Nanobody variants against a STAS/SEC14 domain-containing protein

A surface that mixes carboxylates with nonpolar side chains sets a binder two tasks: cover the greasy parts, and compensate any charged group that loses its water along the way. The site on this gammaproteobacterial STAS/SEC14 domain-containing protein is such a surface, spread over strands, loops and helices. All structures here are generated by a model, and the effects on binding are predicted from them, not measured.

Target sequence: MFRVEKQGENHLYIELDGQMDSEQMEVALNEFILLAQGIEKGTMLYEIASFHFPSFSAIGIKLSKLPTLFSLIGKFRKAAVLTDETWLQKVSEIEGLLIPGLDIEAFPLDEKAAAEAWLAAE

Starting nanobody: QLQLVESGGGLVQAGGSLRLSCTASGSSYRMGWFRQGPGKEREFVAYIRLSKGTTYYADSVKGRFTISRDNAKNTLYLQMNSLKSEDTAVYYCAARDPSDYNKRVWGKGTRVTVSS

This is the structural model for those sequences.
Amino acid sequence: MFRVEKQGENHLYIELDGQMDSEQMEVALNEFILLAQGIEKGTMLYEIASFHFPSFSAIGIKLSKLPTLFSLIGKFRKAAVLTDETWLQKVSEIEGLLIPGLDIEAFPLDEKAAAEAWLAAE
Amino acid sequence: QLQLVESGGGLVQAGGSLRLSCTASGSSYRMGWFRQGPGKEREFVAYIRLSKGTTYYADSVKGRFTISRDNAKNTLYLQMNSLKSEDTAVYYCAARDPSDYNKRVWGKGTRVTVSS
């Protein structure tokens, strides 16, 4: 399951739980792209209770959207990843090192208040 | 094994100040303070991200509390100013295990009582 909400002018809340097929993933990415329009120096909070990696065909569909997704990443300054999945925590730390101008930090599911405080900090 | 030892709690009048200390026996990438008031759940107070020195605070203490670290002593501090009765709690030092992000190490806690 994937859900994205715009909260205020420059904040996206993203909820991910379970597995998606290629059609669900395409709908989710299109919704993210739509909601990210107009955001400047925004923040994101990803709440990931569990996630199963989609098939290669689902990833292939996402490759057609990669240029758009890269342009949208520049709209954000901070992303918090709220998850108990250790592999997602490590991936989030590596991605933060590779994307200049975007600071990524992972938090356990029970530290949402800390994640929100970090997103609000300079 | 990472161990955390807090000190500096006590009784203080409203408007007063206290400084809490937490000495760590090892390294961590993020350390912070939590507190548990009477009849309440443990809540986040402040964190410091050691790699960048970034500090962040719960709204209820922002502007009044300051988290800092002395790298030479491997000691974390929480300077608490303008204390209010609602700050009365057991304060816990916490650290993240660098090998497993879901493993938190807690101190035993130090009691802070703010009287009117």
């Amino acid at each position: 399951m994937f859900r994205v909400e715009k909260q205020g002018e420059n904040h996206l809340y993203i909820e991910l739980d379970g597995q998606m097929d290629s059609e669900q993933m395409e709908v989710a990415l299109n919704e993210f792209i739509l909601l990210a329009q107009g955001i400047e120096k925004g923040t994101m909070l990803y709440e990931i209770a569990s996630f199963h990696f989609p098939s290669f065909s689902a990833i292939g569909i996402k490759l057609s959207k990669l240029p758009t997704l890269f342009s949208l990443i520049g709209k954000f300054r901070k992303a918090a990843v709220l998850t108990d999945e250790t592999w997602l925590q490590k991936v989030s730390e590596i991605e933060g090192l590779l994307i200049p101008g975007l600071d990524i930090e992972a938090f356990p599911l029970d530290e949402k208040a800390a994640a929100e405080a970090w997103l609000a900090a300079e | 094994q990472l161990q955390l030892v807090e000190s500096g709690g006590g009784l203080v009048q409203a408007g007063g100040s206290l400084r809490l200390s937490c000495t760590a026996s090892g390294s961590s990438y993020r350390m912070g303070w939590f507190r548990q008031g009477p009849g309440k759940e443990r809540e986040f107070v402040a964190y410091i991200r050691l790699s960048k020195g970034t500090t962040y605070y719960a709204d209820s203490v922002k502007g009044r509390f300051t988290i800092s670290r002395d790298n030479a002593k491997n000691t974390l501090y929480l300077q608490m100013n303008s204390l209010k009765s609602e700050d009365t709690a057991v304060y816990y030092c916490a650290a993240r295990d660098p090998s497993d992000y879901n493993k938190r190490v807690w101190g035993k806690g130090t009691r802070v009582t703010v009287s009117s």

Numbering runs sequentially along each chain, without an antibody scheme, and residues belong to the binder unless marked as the target's. At the start, R30, R49, K52, R96 and R104 form salt bridges across target D103, E105, D110 and E111. F44 and Y56 cover the target patch of F107, A114, A117 and W118, while Y101 rests against target Q89 and A106. Each candidate is compared with its parent, the best design so far.

The binder is first altered by R to D at position 96 and Y to L at position 101. Its predicted grip stays about as it was. D96 gives up the contact with target P108 and the salt bridge to target E111, while L101 adds a backbone hydrogen bond to target Q89 and reaches target F107 and P108. Gains may offset losses. The parent stays.

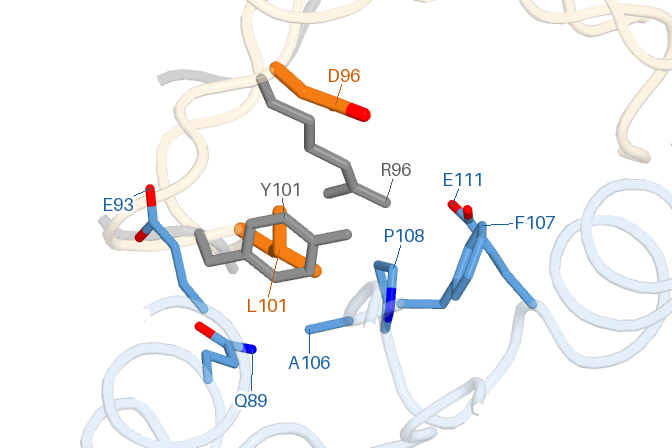
R96D and Y101L near target Q89, P108 and E111, with old side chains gray, new ones orange and target residues blue. Each close-up shows one of several predicted models, with close polar atoms joined by dashes; the text follows the consensus of the predictions, so the two can differ.

If Y to W at position 101 and R to H at position 104 are applied, binding is predicted to fall sharply. No reliable pose emerges. Histidine, shorter and mostly uncharged, probably cannot replace the salt bridges from R104 to target D110 and E111, though tryptophan's bulk may also contribute.

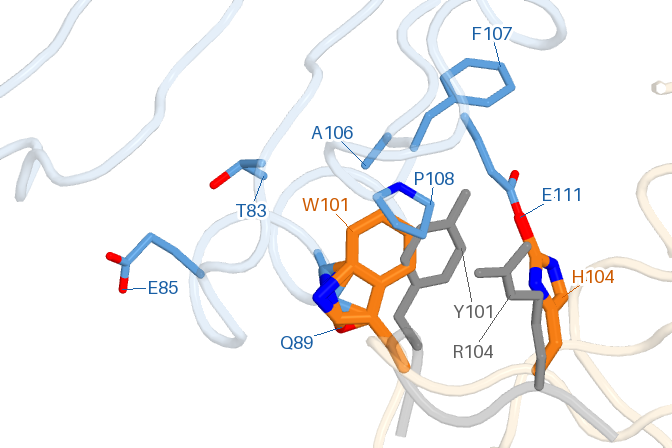
Y101W and R104H near target Q89, A106 and E111.

What T to I at position 55 does to modelled binding is weaken it greatly. T55 only grazes target A121, yet the candidate cannot be placed with confidence. The contacts do not explain this.

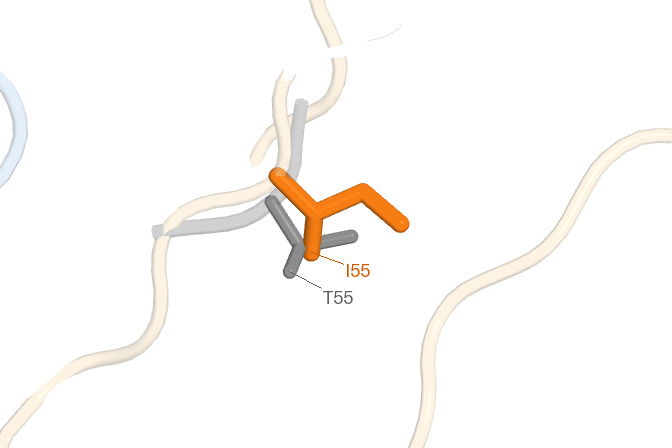
T55I, with no target residue close enough to draw.

R to Y at position 49 with R to L at position 96 is unfavorable for predicted binding. The substitutions remove charges that pair with target D103, E105 and E111, and the pose becomes uncertain. Weaker attraction to the acidic surface is a plausible cause.

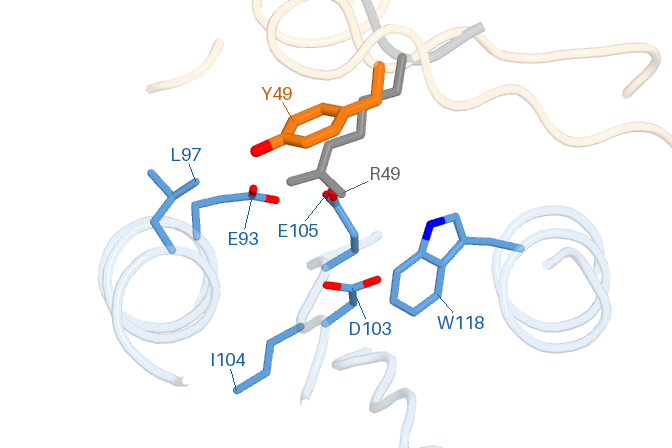
R49Y beside target D103, E105 and W118.

The binder is altered by Y to H at position 47 and N to Y at position 102. Its computed grip is thereby much loosened. In the parent, Y47 hydrogen bonds to target E111, and N102 to target Q89 and the backbone of target D84. The replacements may not fit that geometry, but there is no dependable pose to inspect.

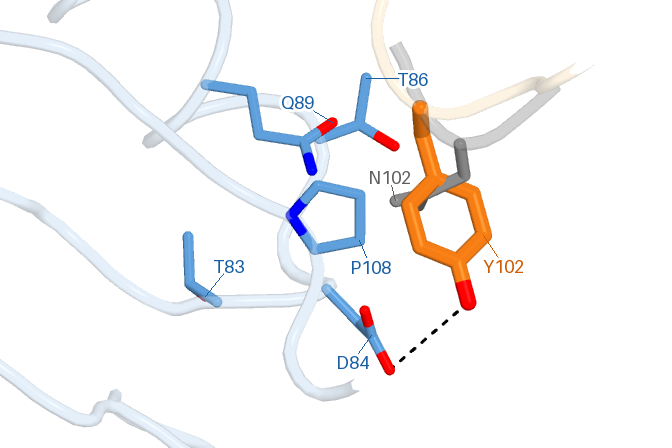
N102Y beside target D84, T86 and Q89.

If D to S at position 100 is applied, expected binding drops steeply. D100 merely brushes target T86, so direct contact hardly accounts for the loss of a settled pose. The aspartate might instead help shape its own loop.

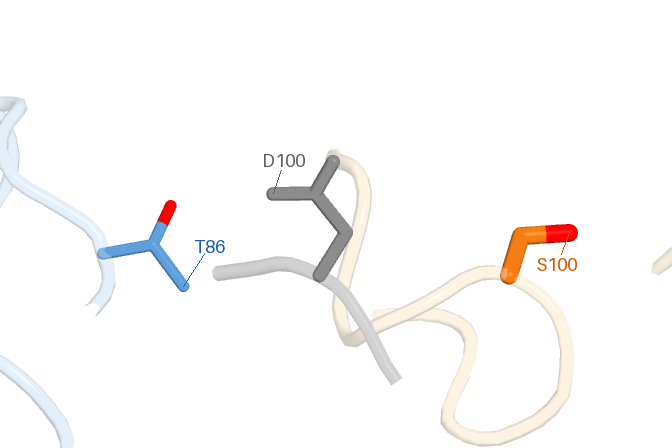
D100S near target T86, with the candidate laid onto the parent's pose.

What R to H at position 96 does to predicted binding is strengthen it. H96 still lies against target P108 and exchanges the salt bridge with target E111 for a hydrogen bond. A compact ring may fit here better while still offering the carboxylate a partner. This candidate becomes the parent.

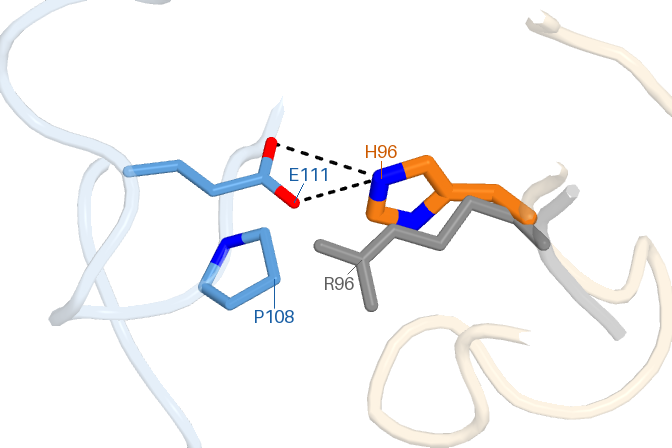
R96H beside target P108 and E111.

R to Q at position 49 with K to R at position 52 is roughly neutral for computed binding. Q49 replaces salt bridges to target D103 and E105 with a hydrogen bond to the latter, and R52 preserves lysine's pairing with target D103. R30 loses a bridge that it makes to target E111 in the parent. Charge at position 49 appears dispensable in this setting. Neither substitution is kept.

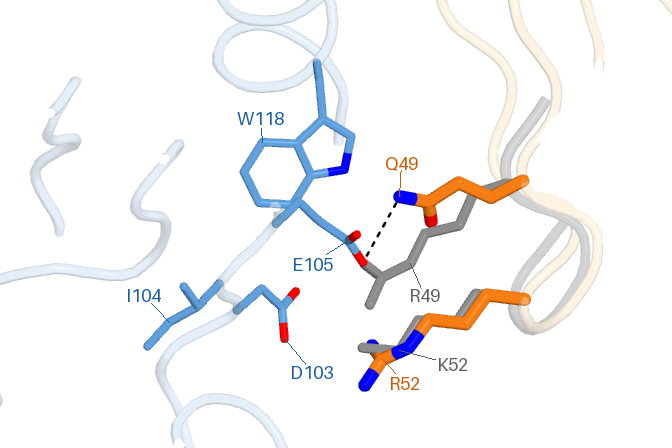
R49Q and K52R beside target D103 and E105.

The binder is altered by Y to F at position 56 and S to F at position 99. Its modelled grip is thereby tightened. F56 covers the same target residues as tyrosine, F107, A114, A117 and W118, a nonpolar patch that may have little use for a hydroxyl. F99 only skims target T86 and K90, but nearby P98 and Y101 gain backbone hydrogen bonds to target K90 and Q89, respectively. Either substitution could be responsible, and both carry forward.

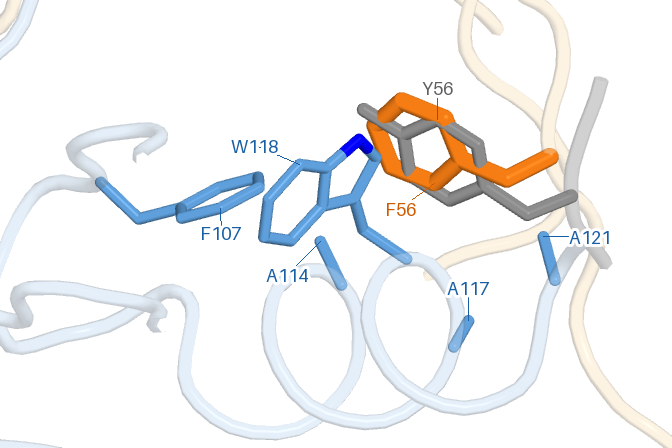
Y56F beside target F107, A114, A117 and W118.

If R to K at position 30 and F to R at position 99 are applied, predicted binding stays about flat. K30 retains the salt bridge to target E105 and the hydrogen bond to the backbone of target A106, though it leaves target F107. R99 finds no lasting partner. Lysine seems able to do the polar work of R30, but the parent is unchanged.

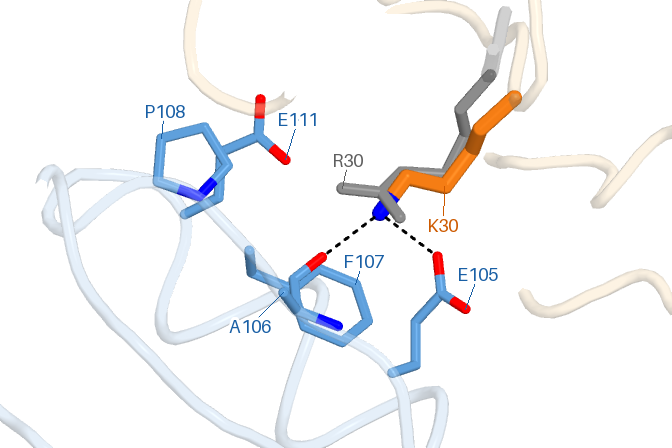
R30K beside target E105, A106 and F107.

What F to P at position 56 and P to A at position 98 do to computed binding is weaken it. P56 still meets target A117 and W118 but falls short of target F107 and A114, and A98 loses the backbone hydrogen bond to target K90. Thinner nonpolar coverage and altered backbone preferences may both matter.

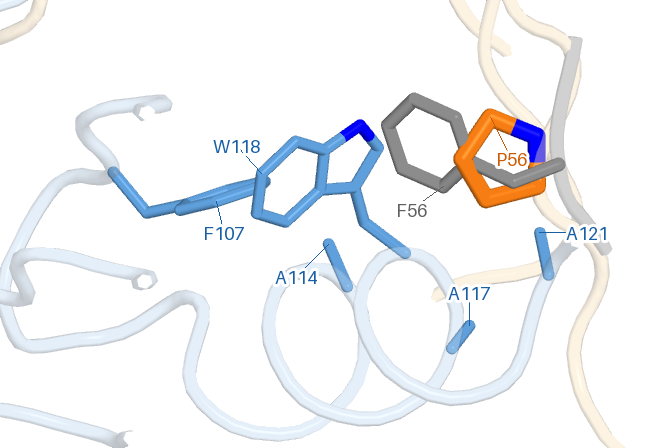
F56P beside target F107, A114, A117 and W118.

T to G at position 55 with Y to L at position 101 is favorable for predicted binding. L101 keeps tyrosine's contacts with target Q89, A106 and P108, giving up its hydrogen bond to target E93. G55 has no persistent contact, while R30 gains a salt bridge to target E111 and R49 reaches target W118. Glycine may ease the backbone beside F56, which would fit the poor result with isoleucine, but its share is not isolated. Both substitutions enter the parent.

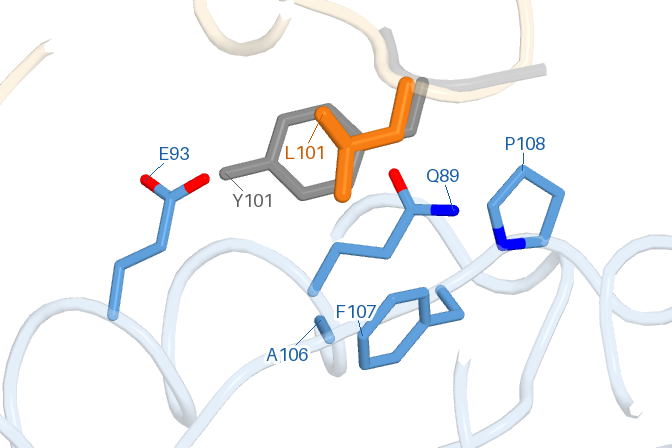
Y101L beside target Q89, E93, A106 and P108.

The binder is altered by R to Y at position 30 and Y to D at position 47. Its expected grip is greatly loosened, and no trustworthy pose remains. The substitutions remove a cation from beside target E105 and E111 and introduce an acid near the latter, so poor charge matching is a likely cause.

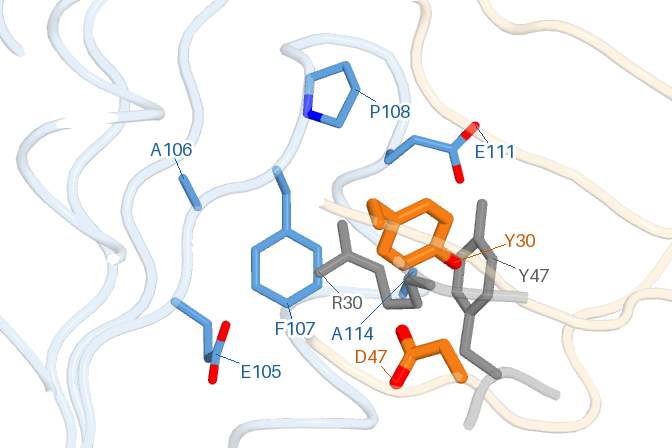
R30Y and Y47D near target E105, F107 and E111.

If R to F at position 30 and L to N at position 101 are applied, modelled binding falls a long way. F30 still touches target F107 but loses arginine's salt bridges and its hydrogen bond to the target backbone. N101 withdraws from target Q89, A106 and P108 and only grazes target T86. H96 and N102 also lose hydrogen bonds, suggesting that the disturbance spreads.

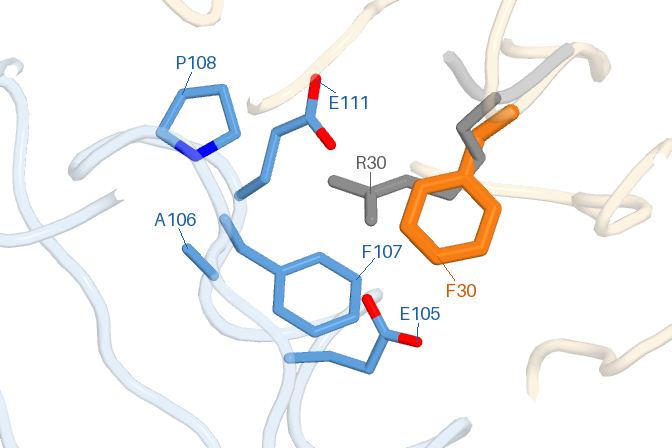
R30F beside target E105, F107 and E111.

What Y to R at position 47 and L to V at position 101 do to predicted binding is weaken it severely. The ring that lies against target E111 and A114 is gone, and valine may be too short to span target Q89, A106 and P108. With the pose unresolved, both explanations are tentative.

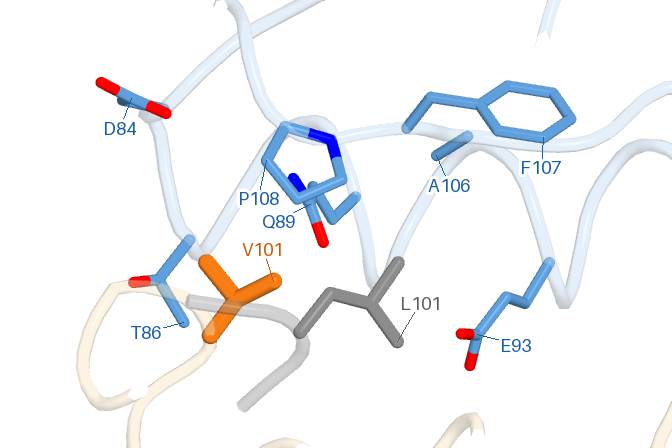
L101V near target Q89, A106 and P108.

R to I at position 30 with R to H at position 104 is strongly unfavorable for computed binding. The parent's arginines pair with target E105, D110 and E111, and the candidate finds no convincing placement. Lost charge pairing is again the likely reason.

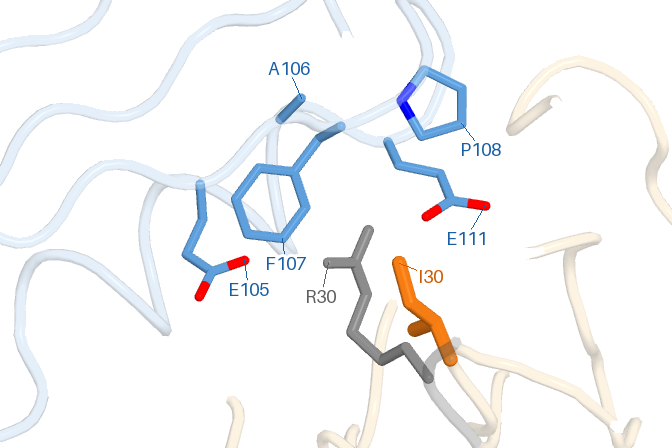
R30I near target E105, A106 and E111.

The binder is altered by D to P at position 97 and L to F at position 101. Its predicted grip is thereby tightened. F101 keeps leucine's contacts and extends to target E93, while F99 settles against target K90 and E93, with a backbone hydrogen bond to the latter. Neither residue at position 97 holds a target contact, so proline may act by stiffening the loop or removing a negative charge. These changes apparently outweigh the bridges lost from R30 to target E111 and from R49 to target D103. Both substitutions are kept.

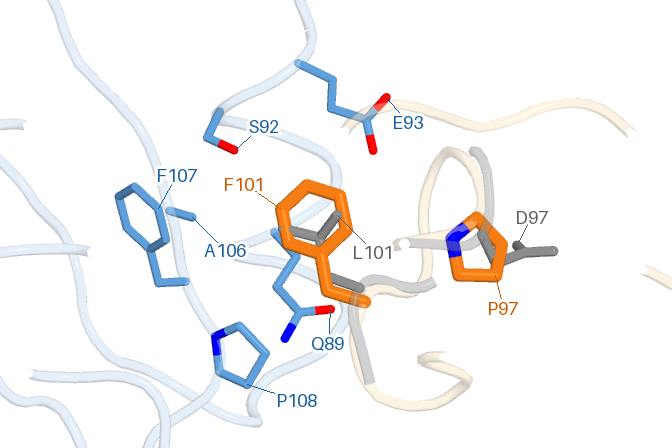
D97P and L101F with target Q89, E93, A106 and P108.

This last candidate is the best of the series and is predicted to bind far better than the start. It carries T55G, Y56F, R96H, D97P, S99F and Y101F, and its interface is modelled with confidence.

Final sequence: QLQLVESGGGLVQAGGSLRLSCTASGSSYRMGWFRQGPGKEREFVAYIRLSKGTGFYADSVKGRFTISRDNAKNTLYLQMNSLKSEDTAVYYCAAHPPFDFNKRVWGKGTRVTVSS

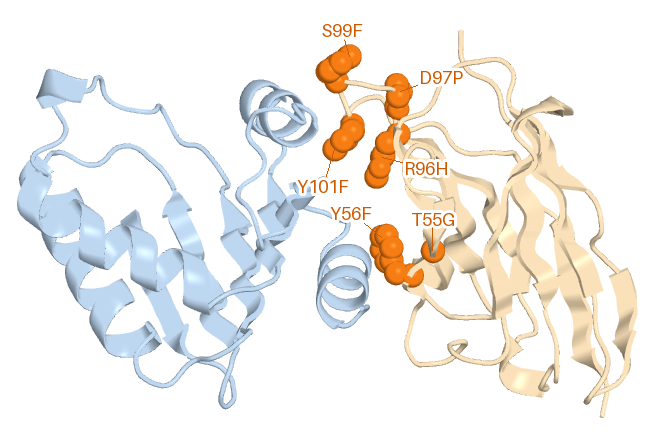
The whole final complex, target pale blue and binder pale orange, with side chains that differ from the start as orange spheres.

Against this target, the predictions favor well-placed cations flanked by nonpolar rings. They prefer arginine or lysine at position 30, facing target E105, and arginine at 104, facing target D110 and E111. Charge is not needed everywhere: histidine is preferred to arginine at 96, and glutamine is tolerated at 49 alongside R52. Y47 and N102 supply hydrogen bonds in the favored design.

For packing, the predictions favor F44 and F56 over the patch around target A117, and phenylalanine or leucine at 101 against target Q89, A106 and P108. G55, P97 and F99 accompany the gains, though each arrives with another substitution. They disfavor hydrophobic replacements for R30, histidine at 104, replacing Y47 or N102, proline at 56, and tryptophan, asparagine or valine at 101, all on the evidence of paired substitutions. Isoleucine at 55 and serine at 100 are each strongly disfavored alone, so a position with little target contact is not necessarily free to vary.